Biochemist: The target is a plasmid stabilization system protein from Bacteroidota: MSYKIKLLPIVHTDLRKAKKWYHEKSETLAQEFKIEVNKEIDYIGEYPEHYQRKYKELRQSLVTRFPYAIFYLVEEEQKQIIVFGVLHTRRNPEIIRERIKK

The starting minibinder is: DELVRELAEQMRRFVRRVSRRITRQFKRAGGGELDEFAVVLIRSAAGKRAFDRLEALKKREGLSELQYFKIKTVVKELLNAIYDRLMDEVEQ

Co-folded model of the target and the binder:
């Protein structure tokens, strides 16, 4: 049973920036990055509980092959996942913490 | 689980070996130094080798999805730790 995935608007900006950066280096890397992010989001929808909480209720998954993390919350009552960020693992953790404060 | 621990350790040894070999290749091509793009390529290449090997292990051992997830997490964390160390060296 798969949870519904919702991306906050700012996540589209996260993805656009990351894809642009890789595209400037290699079209192949940009395509592989997109594929691996999508695979990880699908995995999160299938197994939302496999990744542990990292900060309050926020969970962190790691993208395969790329140093990016996907940050999300599980809304169990609605059977949905809210993605708050797709960020390089070396980015300041305050970026994602500020996003969930509102 | 004893099998998960054993296979995770096998994967750690593999990831370290492959990463060192690929890093050496990039350093030789770059005159003994690395730049940020080289570290990105090292991470990508090492990850592909590690993930391909882990997929083969999953099939050979008949791993459950949870067993596979645990070992894959160990691999991802190690690859990221190696990447971080190399990036720290580049930024130094």
């Amino acid at each position: 049973m798969s949870y519904k995935i919702k991306l906050l608007p700012i996540v589209h900006t996260d993805l656009r920036k990351a894809k642009k950066w890789y595209h400037e280096k290699s079209e192949t890397l940009a395509q592989e990055f997109k594929i691996e992010v999508n695979k990880e989001i699908d995995y999160i929808g299938e197994y939302p509980e496999h990744y542990q909480r990292k900060y309050k209720e926020l969970r962190q998954s790691l993208v395969t092959r790329f140093p990016y993390a996907i940050f999300y919350l599980v809304e169990e009552e609605q059977k949905q996942i809210i993605v708050f960020g797709v960020l390089h693992t070396r980015r300041n953790p305050e970026i994602i913490r500020e996003r969930i404060k509102k | 689980d004893e099998l998960v621990r054993e296979l995770a350790e096998q994967m750690r040894r593999f990831v370290r070996r492959v990463s060192r070999r690929i890093t050496r290749q990039f350093k030789r091509a770059g005159g003994g130094e690395l730049d940020e793009f080289a570290v990105v390529l090292i991470r990508s290449a090492a990850g592909k080798r590690a993930f391909d090997r882990l997929e083969a292990l999953k099939k050979r051992e008949g791993l459950s999805e949870l067993q596979y997830f645990k070992i894959k997490t160990v691999v991802k964390e190690l690859l990221n730790a190696i990447y971080d160390r190399l990036m720290d060296e580049v930024e130094q």

Structural biologist: Every structure here, and every gain, loss or tie in binding, is a computed estimate rather than a measurement.

Biochemist: Can F69W with K72F, in the binder's third helix, be regarded as beneficial?

Structural biologist: No, the pair is predicted to be highly detrimental. Binder Phe69 originally nestles against target Tyr43, His50 and Tyr51, while Lys72 grazes target Thr64. The larger rings may not fit, but the variant cannot be placed reliably, so its contacts are unknown. The starting design stays.

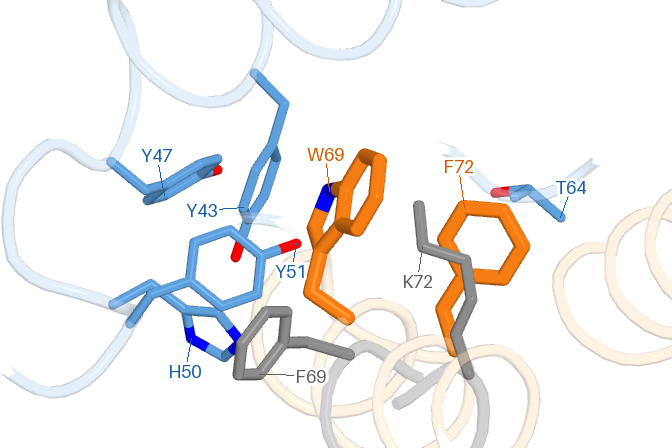
F69W and K72F near target Tyr43, His50, Tyr51 and Thr64, with old side chains gray, new ones orange and target residues blue. Only one of the repeated predictions is pictured each time, with dashes for its possible hydrogen bonds; the text follows the consensus of the predictions, so the two can differ.

Biochemist: True or false: F69Y with Y83A changes binding very little.

Structural biologist: False; predicted binding deteriorates sharply, so neither is kept. Binder Tyr69 retains target Tyr43 but loses His50 and Tyr51. Farther along helix 3, Tyr83 lies against target Pro67, His88 and Arg90 and hydrogen-bonds to His88, all of which alanine gives up. Either loss could matter.

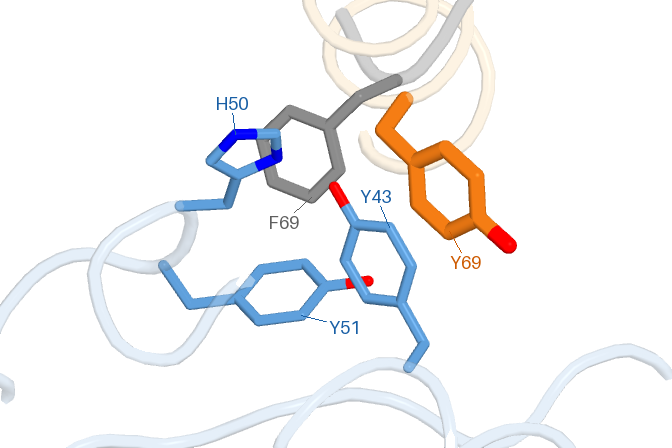
F69Y beside target Tyr43, His50 and Tyr51.

Biochemist: Explain briefly how D88E with E91D changes binding.

Structural biologist: It erodes predicted binding and is dropped. Both original acids, near the binder's C-terminus, form salt bridges with target Arg90. Asp91 keeps its bridge, but Glu88 does not, and binder Asp84 loses its backbone hydrogen bond to that arginine. Charge is conserved, so reach probably matters.

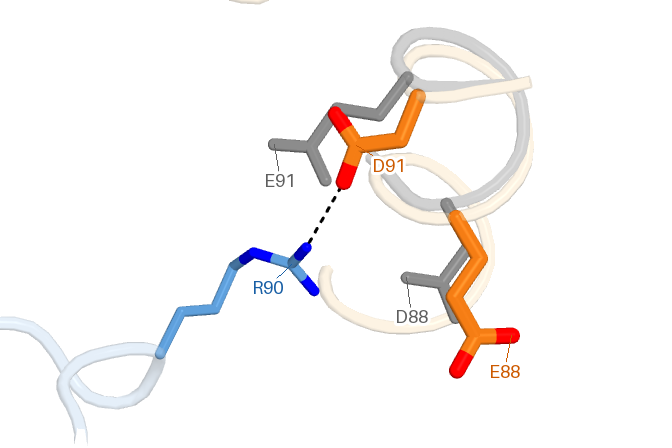
D88E and E91D with target Arg90.

Biochemist: Tell me whether L41K with M87S binds better or worse.

Structural biologist: Worse, by prediction, so the starting design stands. Binder position 41, in helix 2, skims target Leu29 as either leucine or lysine, and Ser87 meets target Arg90 as methionine does. These contacts don't explain the decline.

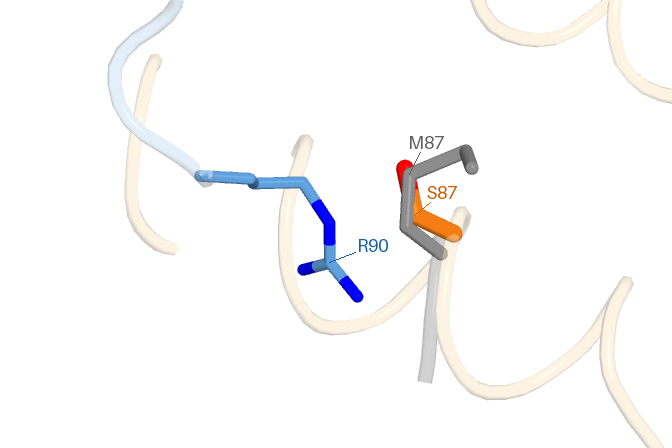
M87S beside target Arg90.

Biochemist: Is L66Y with N80D beneficial?

Structural biologist: No, it is predicted to be inconsequential and isn't kept. In binder helix 3, Tyr66 rests against target His50 just as leucine does. Asp80 trades asparagine's glancing contacts with target Leu62, Phe66, Pro67 and Thr89 for a hydrogen bond to Thr89, without a net benefit for the pair.

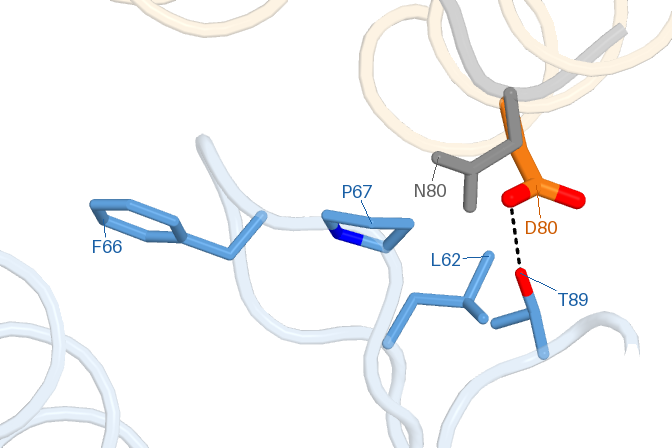
N80D among target Leu62, Phe66, Pro67 and Thr89.

Biochemist: True or false: R43I with L86N makes little difference.

Structural biologist: False; predicted binding improves greatly, making this the best design so far. In binder helix 2, Arg43 lies along target Arg65 and Phe66 and hydrogen-bonds to the Arg65 backbone. Ile43 only brushes Arg65, but binder Phe37, Lys48 and Asn80 gain contacts with target Leu29, Arg65 and Thr89, respectively. A compact hydrophobic residue may suit this spot better than a positive charge beside a target arginine. Binder position 86 makes no lasting contact either way, though its contribution cannot be separated. Both changes carry forward.

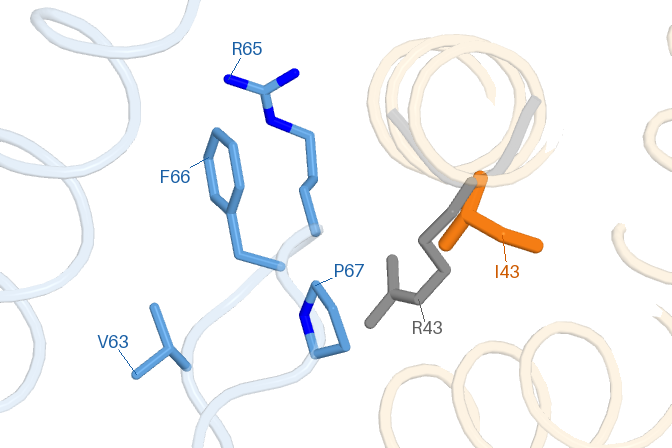
R43I near target Val63, Arg65, Phe66 and Pro67.

Biochemist: What does E36R with K76Q do?

Structural biologist: It weakens modelled binding and is set aside. In binder helix 2, Arg36 has less contact with target Trp21 than glutamate has. In helix 3, Lys76 forms a salt bridge with target Glu40 and hydrogen-bonds to Tyr51 and the Leu62 backbone. Neutral glutamine bonds to the target's Arg65 backbone instead, while binder Lys72 takes over the bridge.

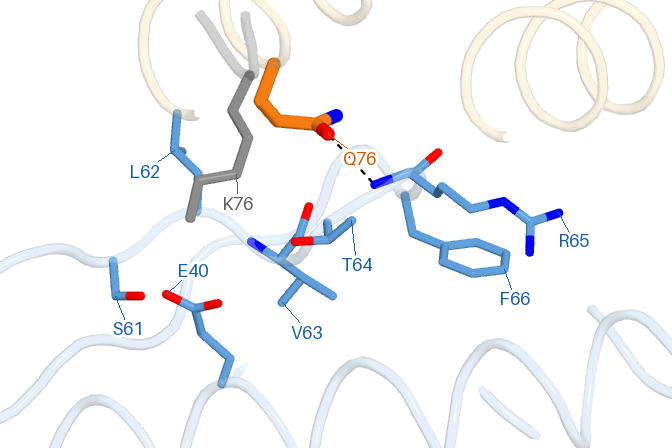
K76Q with target Glu40, Leu62, Thr64 and Arg65.

Biochemist: Does G47A with Y83D leave binding better or worse?

Structural biologist: Far worse in the prediction, and neither is retained. Gly47, in binder helix 2, sits at the edge of target Arg65. Aspartate at binder position 83 removes the ring that meets target Pro67, His88 and Arg90. That is a plausible cause, but no dependable arrangement of the complex emerges to support it.

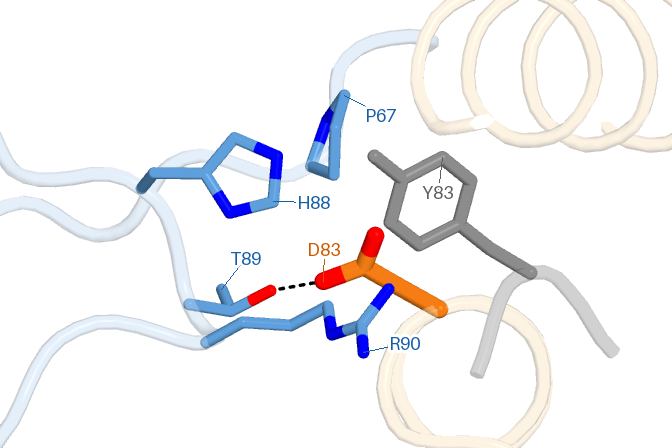
Y83D near target Pro67, His88, Thr89 and Arg90.

Biochemist: Can L41F with D88L be considered helpful?

Structural biologist: No, it is predicted to be detrimental and is discarded. Binder Leu41 now leans on target Leu29, a contact the bulkier phenylalanine fails to hold. Uncharged Leu88 cannot replace the salt bridge to target Arg90, and binder Asn80 also lets go of target Thr89.

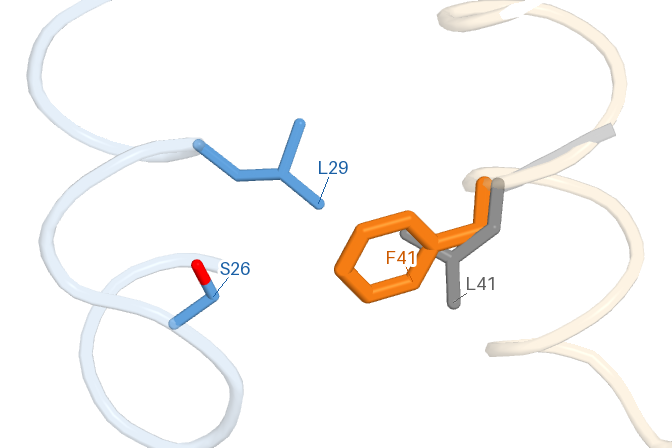
L41F beside target Ser26 and Leu29.

Biochemist: True or false: V39A with A45Q hardly alters binding.

Structural biologist: False; computed binding improves, and both join the best design so far. Neither of these helix 2 positions steadily touches the target, before or after. Binder Ile43, however, settles against target Arg65 and Phe66, and binder Asn80 shifts from target Thr89 to Leu62. The benefit may be indirect, through how the helix sits.

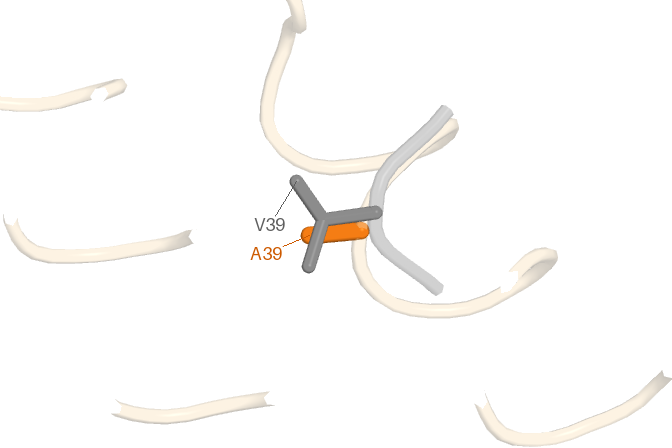
V39A, with no target residue close enough to be drawn.

Biochemist: How does I43P with D88G change binding?

Structural biologist: It severely erodes predicted binding, so both are dropped. Binder Ile43 covers target Arg65, Phe66 and Pro67, whereas proline scarcely reaches Arg65. Gly88 forfeits the salt bridge to target Arg90. Proline and glycine also tend to destabilize helices, which may compound these losses.

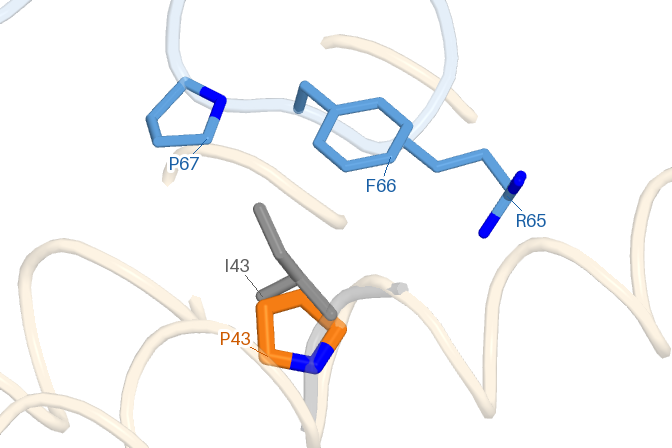
I43P beside target Arg65, Phe66 and Pro67.

Biochemist: Is K48R with K76Q better or worse than the best design so far?

Structural biologist: Neither; predicted binding looks about equal, and nothing is adopted. Arg48, in binder helix 2, preserves lysine's salt bridge to target Glu32 and its position beside the similarly charged Arg65. Gln76 loses target Glu40 but hydrogen-bonds to the backbone of Val63 and Arg65. Binder Lys72 again picks up Glu40, perhaps compensating.

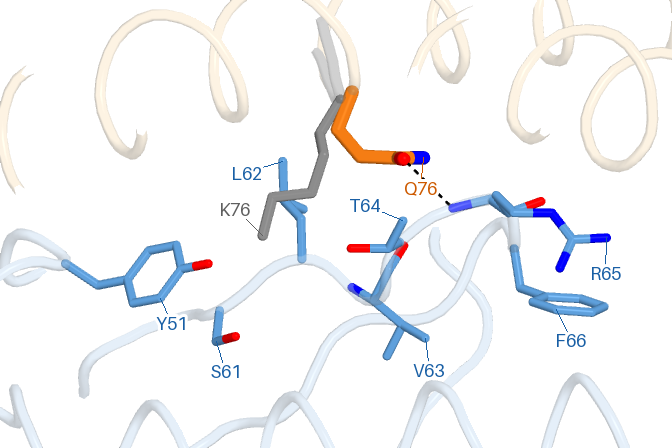
K76Q with target Tyr51, Leu62, Val63, Thr64 and Arg65.

Biochemist: Does L41F with D84V benefit engagement of the target?

Structural biologist: No, it is expected to harm binding and isn't kept. Binder Phe41 again loses target Leu29. In helix 3, Asp84 holds target Arg90 through a salt bridge and a backbone hydrogen bond, while nonpolar valine merely grazes it. Either change could be responsible.

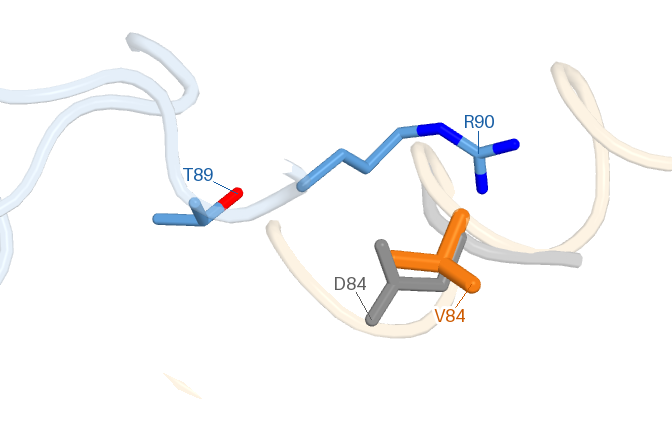
D84V near target Thr89 and Arg90.

Biochemist: True or false: E77D with M87R changes binding very little.

Structural biologist: True, as modelled, so the design stays as it is. Either acid at binder position 77, in helix 3, only skims target Leu62. Arg87 lies against target Arg90 despite their like charges, possibly because its long side chain offers a surface similar to methionine's.

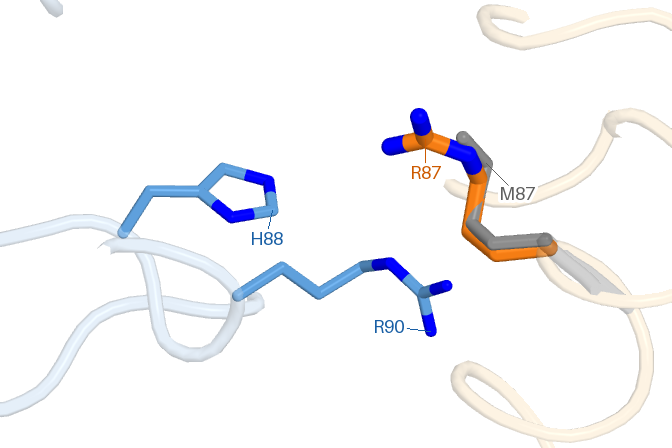
M87R beside target His88 and Arg90.

Biochemist: Briefly, how does F51Q with E65M affect binding?

Structural biologist: It leaves predicted binding about as is and isn't carried forward. Gln51, in binder helix 2, loosens phenylalanine's contact with target Thr64, and Met65, in helix 3, loosens glutamate's with target Tyr47. Binder Thr73 reaches target His50 and Tyr51 as Phe69 leaves them, suggesting this region can rearrange.

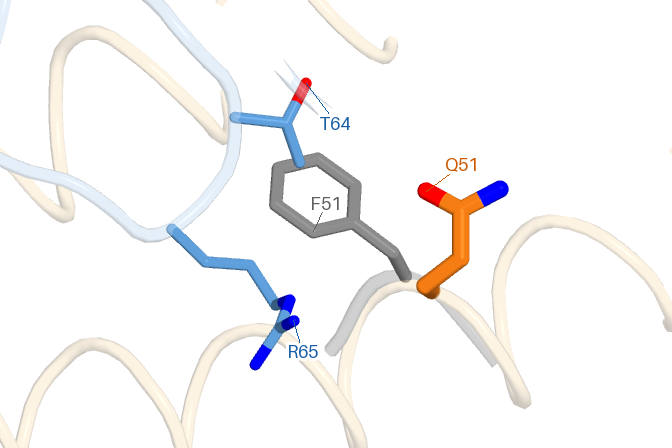
F51Q near target Thr64 and Arg65.

Biochemist: Tell me whether G47A with K76Q binds better or worse.

Structural biologist: Much worse, by prediction, so both are rejected. Binder Ala47 presses on target Arg65, which glycine hardly touches, and Gln76 again cedes target Glu40 to Lys72. Binder Phe37 and Leu41 lose target Leu29, and Ile43 loses target Arg65. Since K76Q is tolerated alongside K48R, the added methyl group may be displacing helix 2, though no variant isolates it.

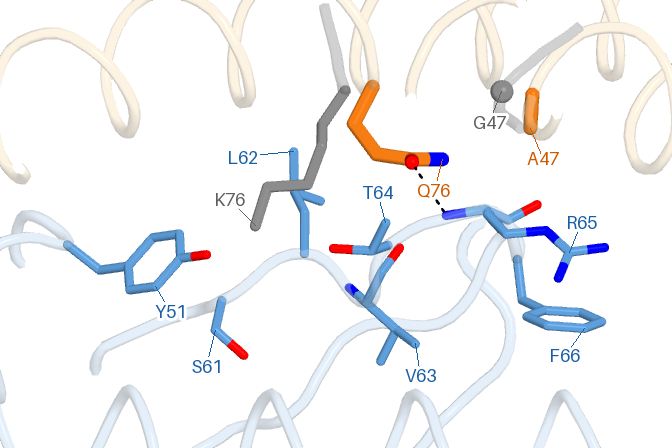
G47A and K76Q with target Tyr51, Leu62, Thr64 and Arg65.

Biochemist: Can K76R with Y83M be regarded as beneficial?

Structural biologist: No, predicted binding suffers greatly, and neither stays. Binder Arg76 preserves lysine's links to target Glu40, Tyr51 and the Leu62 backbone. Met83 retains target Pro67 but loses His88 and Arg90. That points toward the missing tyrosine ring and hydroxyl, without clearing the arginine.

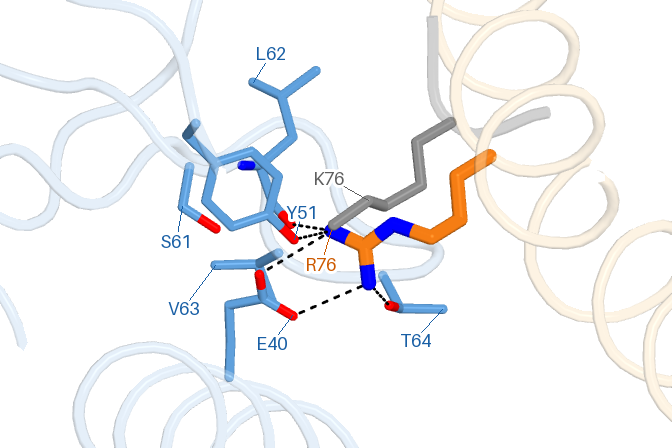
K76R among target Glu40, Tyr51, Leu62 and Thr64.

Biochemist: True or false: F37L with F69A has little effect.

Structural biologist: True; computed binding is about the same, so the best design so far stands. In binder helix 2, Leu37 keeps phenylalanine's contact with target Lys25 but loses Leu29. Ala69 still meets target Tyr43 and His50, though not Tyr51. Neither binder ring appears essential.

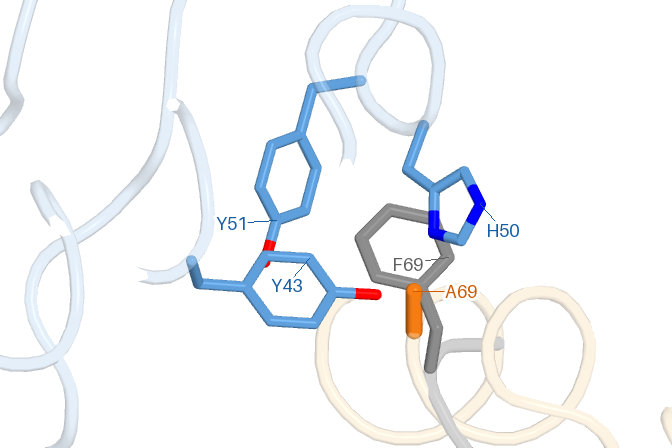
F69A beside target Tyr43, His50 and Tyr51.

Biochemist: Explain how F37Q with F69T changes binding.

Structural biologist: It reduces predicted binding and is dropped. Binder Gln37 loses target Leu29 and only brushes Lys25. Thr69 hydrogen-bonds to target Tyr43 and keeps Tyr51 but loses His50. Because leucine and alanine are tolerated at these positions, added polarity at one or both seems likelier to blame than smaller size.

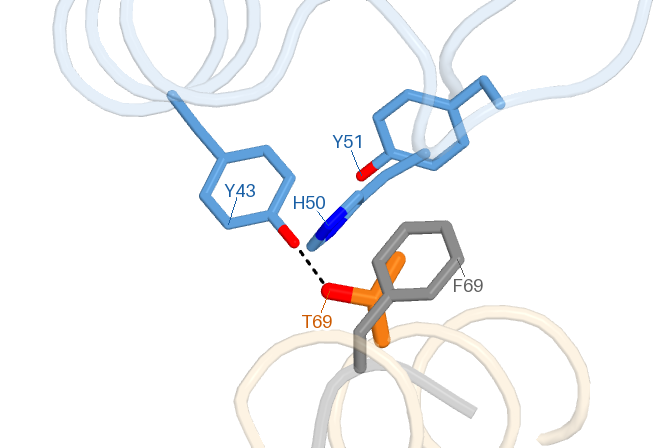
F69T beside target Tyr43, His50 and Tyr51.

Biochemist: Which design is best overall?

Structural biologist: The one carrying V39A, R43I, A45Q and L86N, which has a confidently modelled interface and is predicted to bind far better than the start: DELVRELAEQMRRFVRRVSRRITRQFKRAGGGELDEFAAVLIISQAGKRAFDRLEALKKREGLSELQYFKIKTVVKELLNAIYDRNMDEVEQ

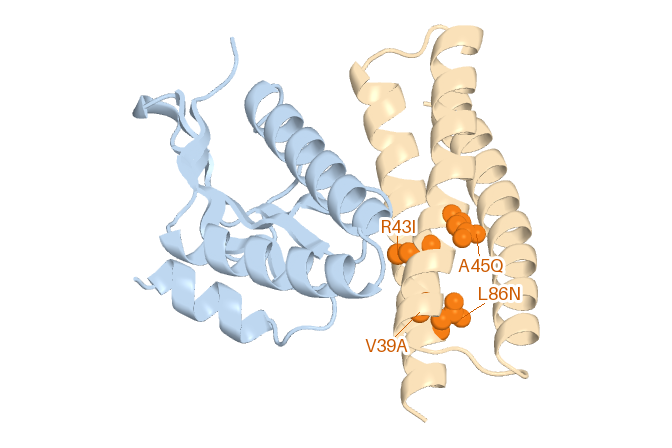
The final complex, with the target pale blue, the binder pale orange and side chains that differ from the start as orange spheres.

Biochemist: What does this target want from a binder?

Structural biologist: The changes come in pairs, so individual preferences are inferences. On binder helix 3, the predictions favor Tyr83 against target Pro67, His88 and Arg90, since every variant replacing it fares far worse. They also favor binder Asp84, Asp88 and Glu91 around target Arg90, with a long side chain at 87. Target Glu40 pairs with a positive residue, normally binder Lys76, although Lys72 can stand in.

On binder helix 2, they favor hydrophobic Ile43 against target Arg65, Phe66 and Pro67, in the company of Ala39 and Gln45. Glycine suits position 47, a positive residue at 48 faces target Glu32, and Leu41 meets target Leu29. Binder positions 37 and 69 tolerate smaller nonpolar side chains.

The predictions argue against making both of those positions polar, removing or resizing the acids around target Arg90, introducing large rings at binder 69 and 72 together, and putting helix-weakening proline at 43 with glycine at 88.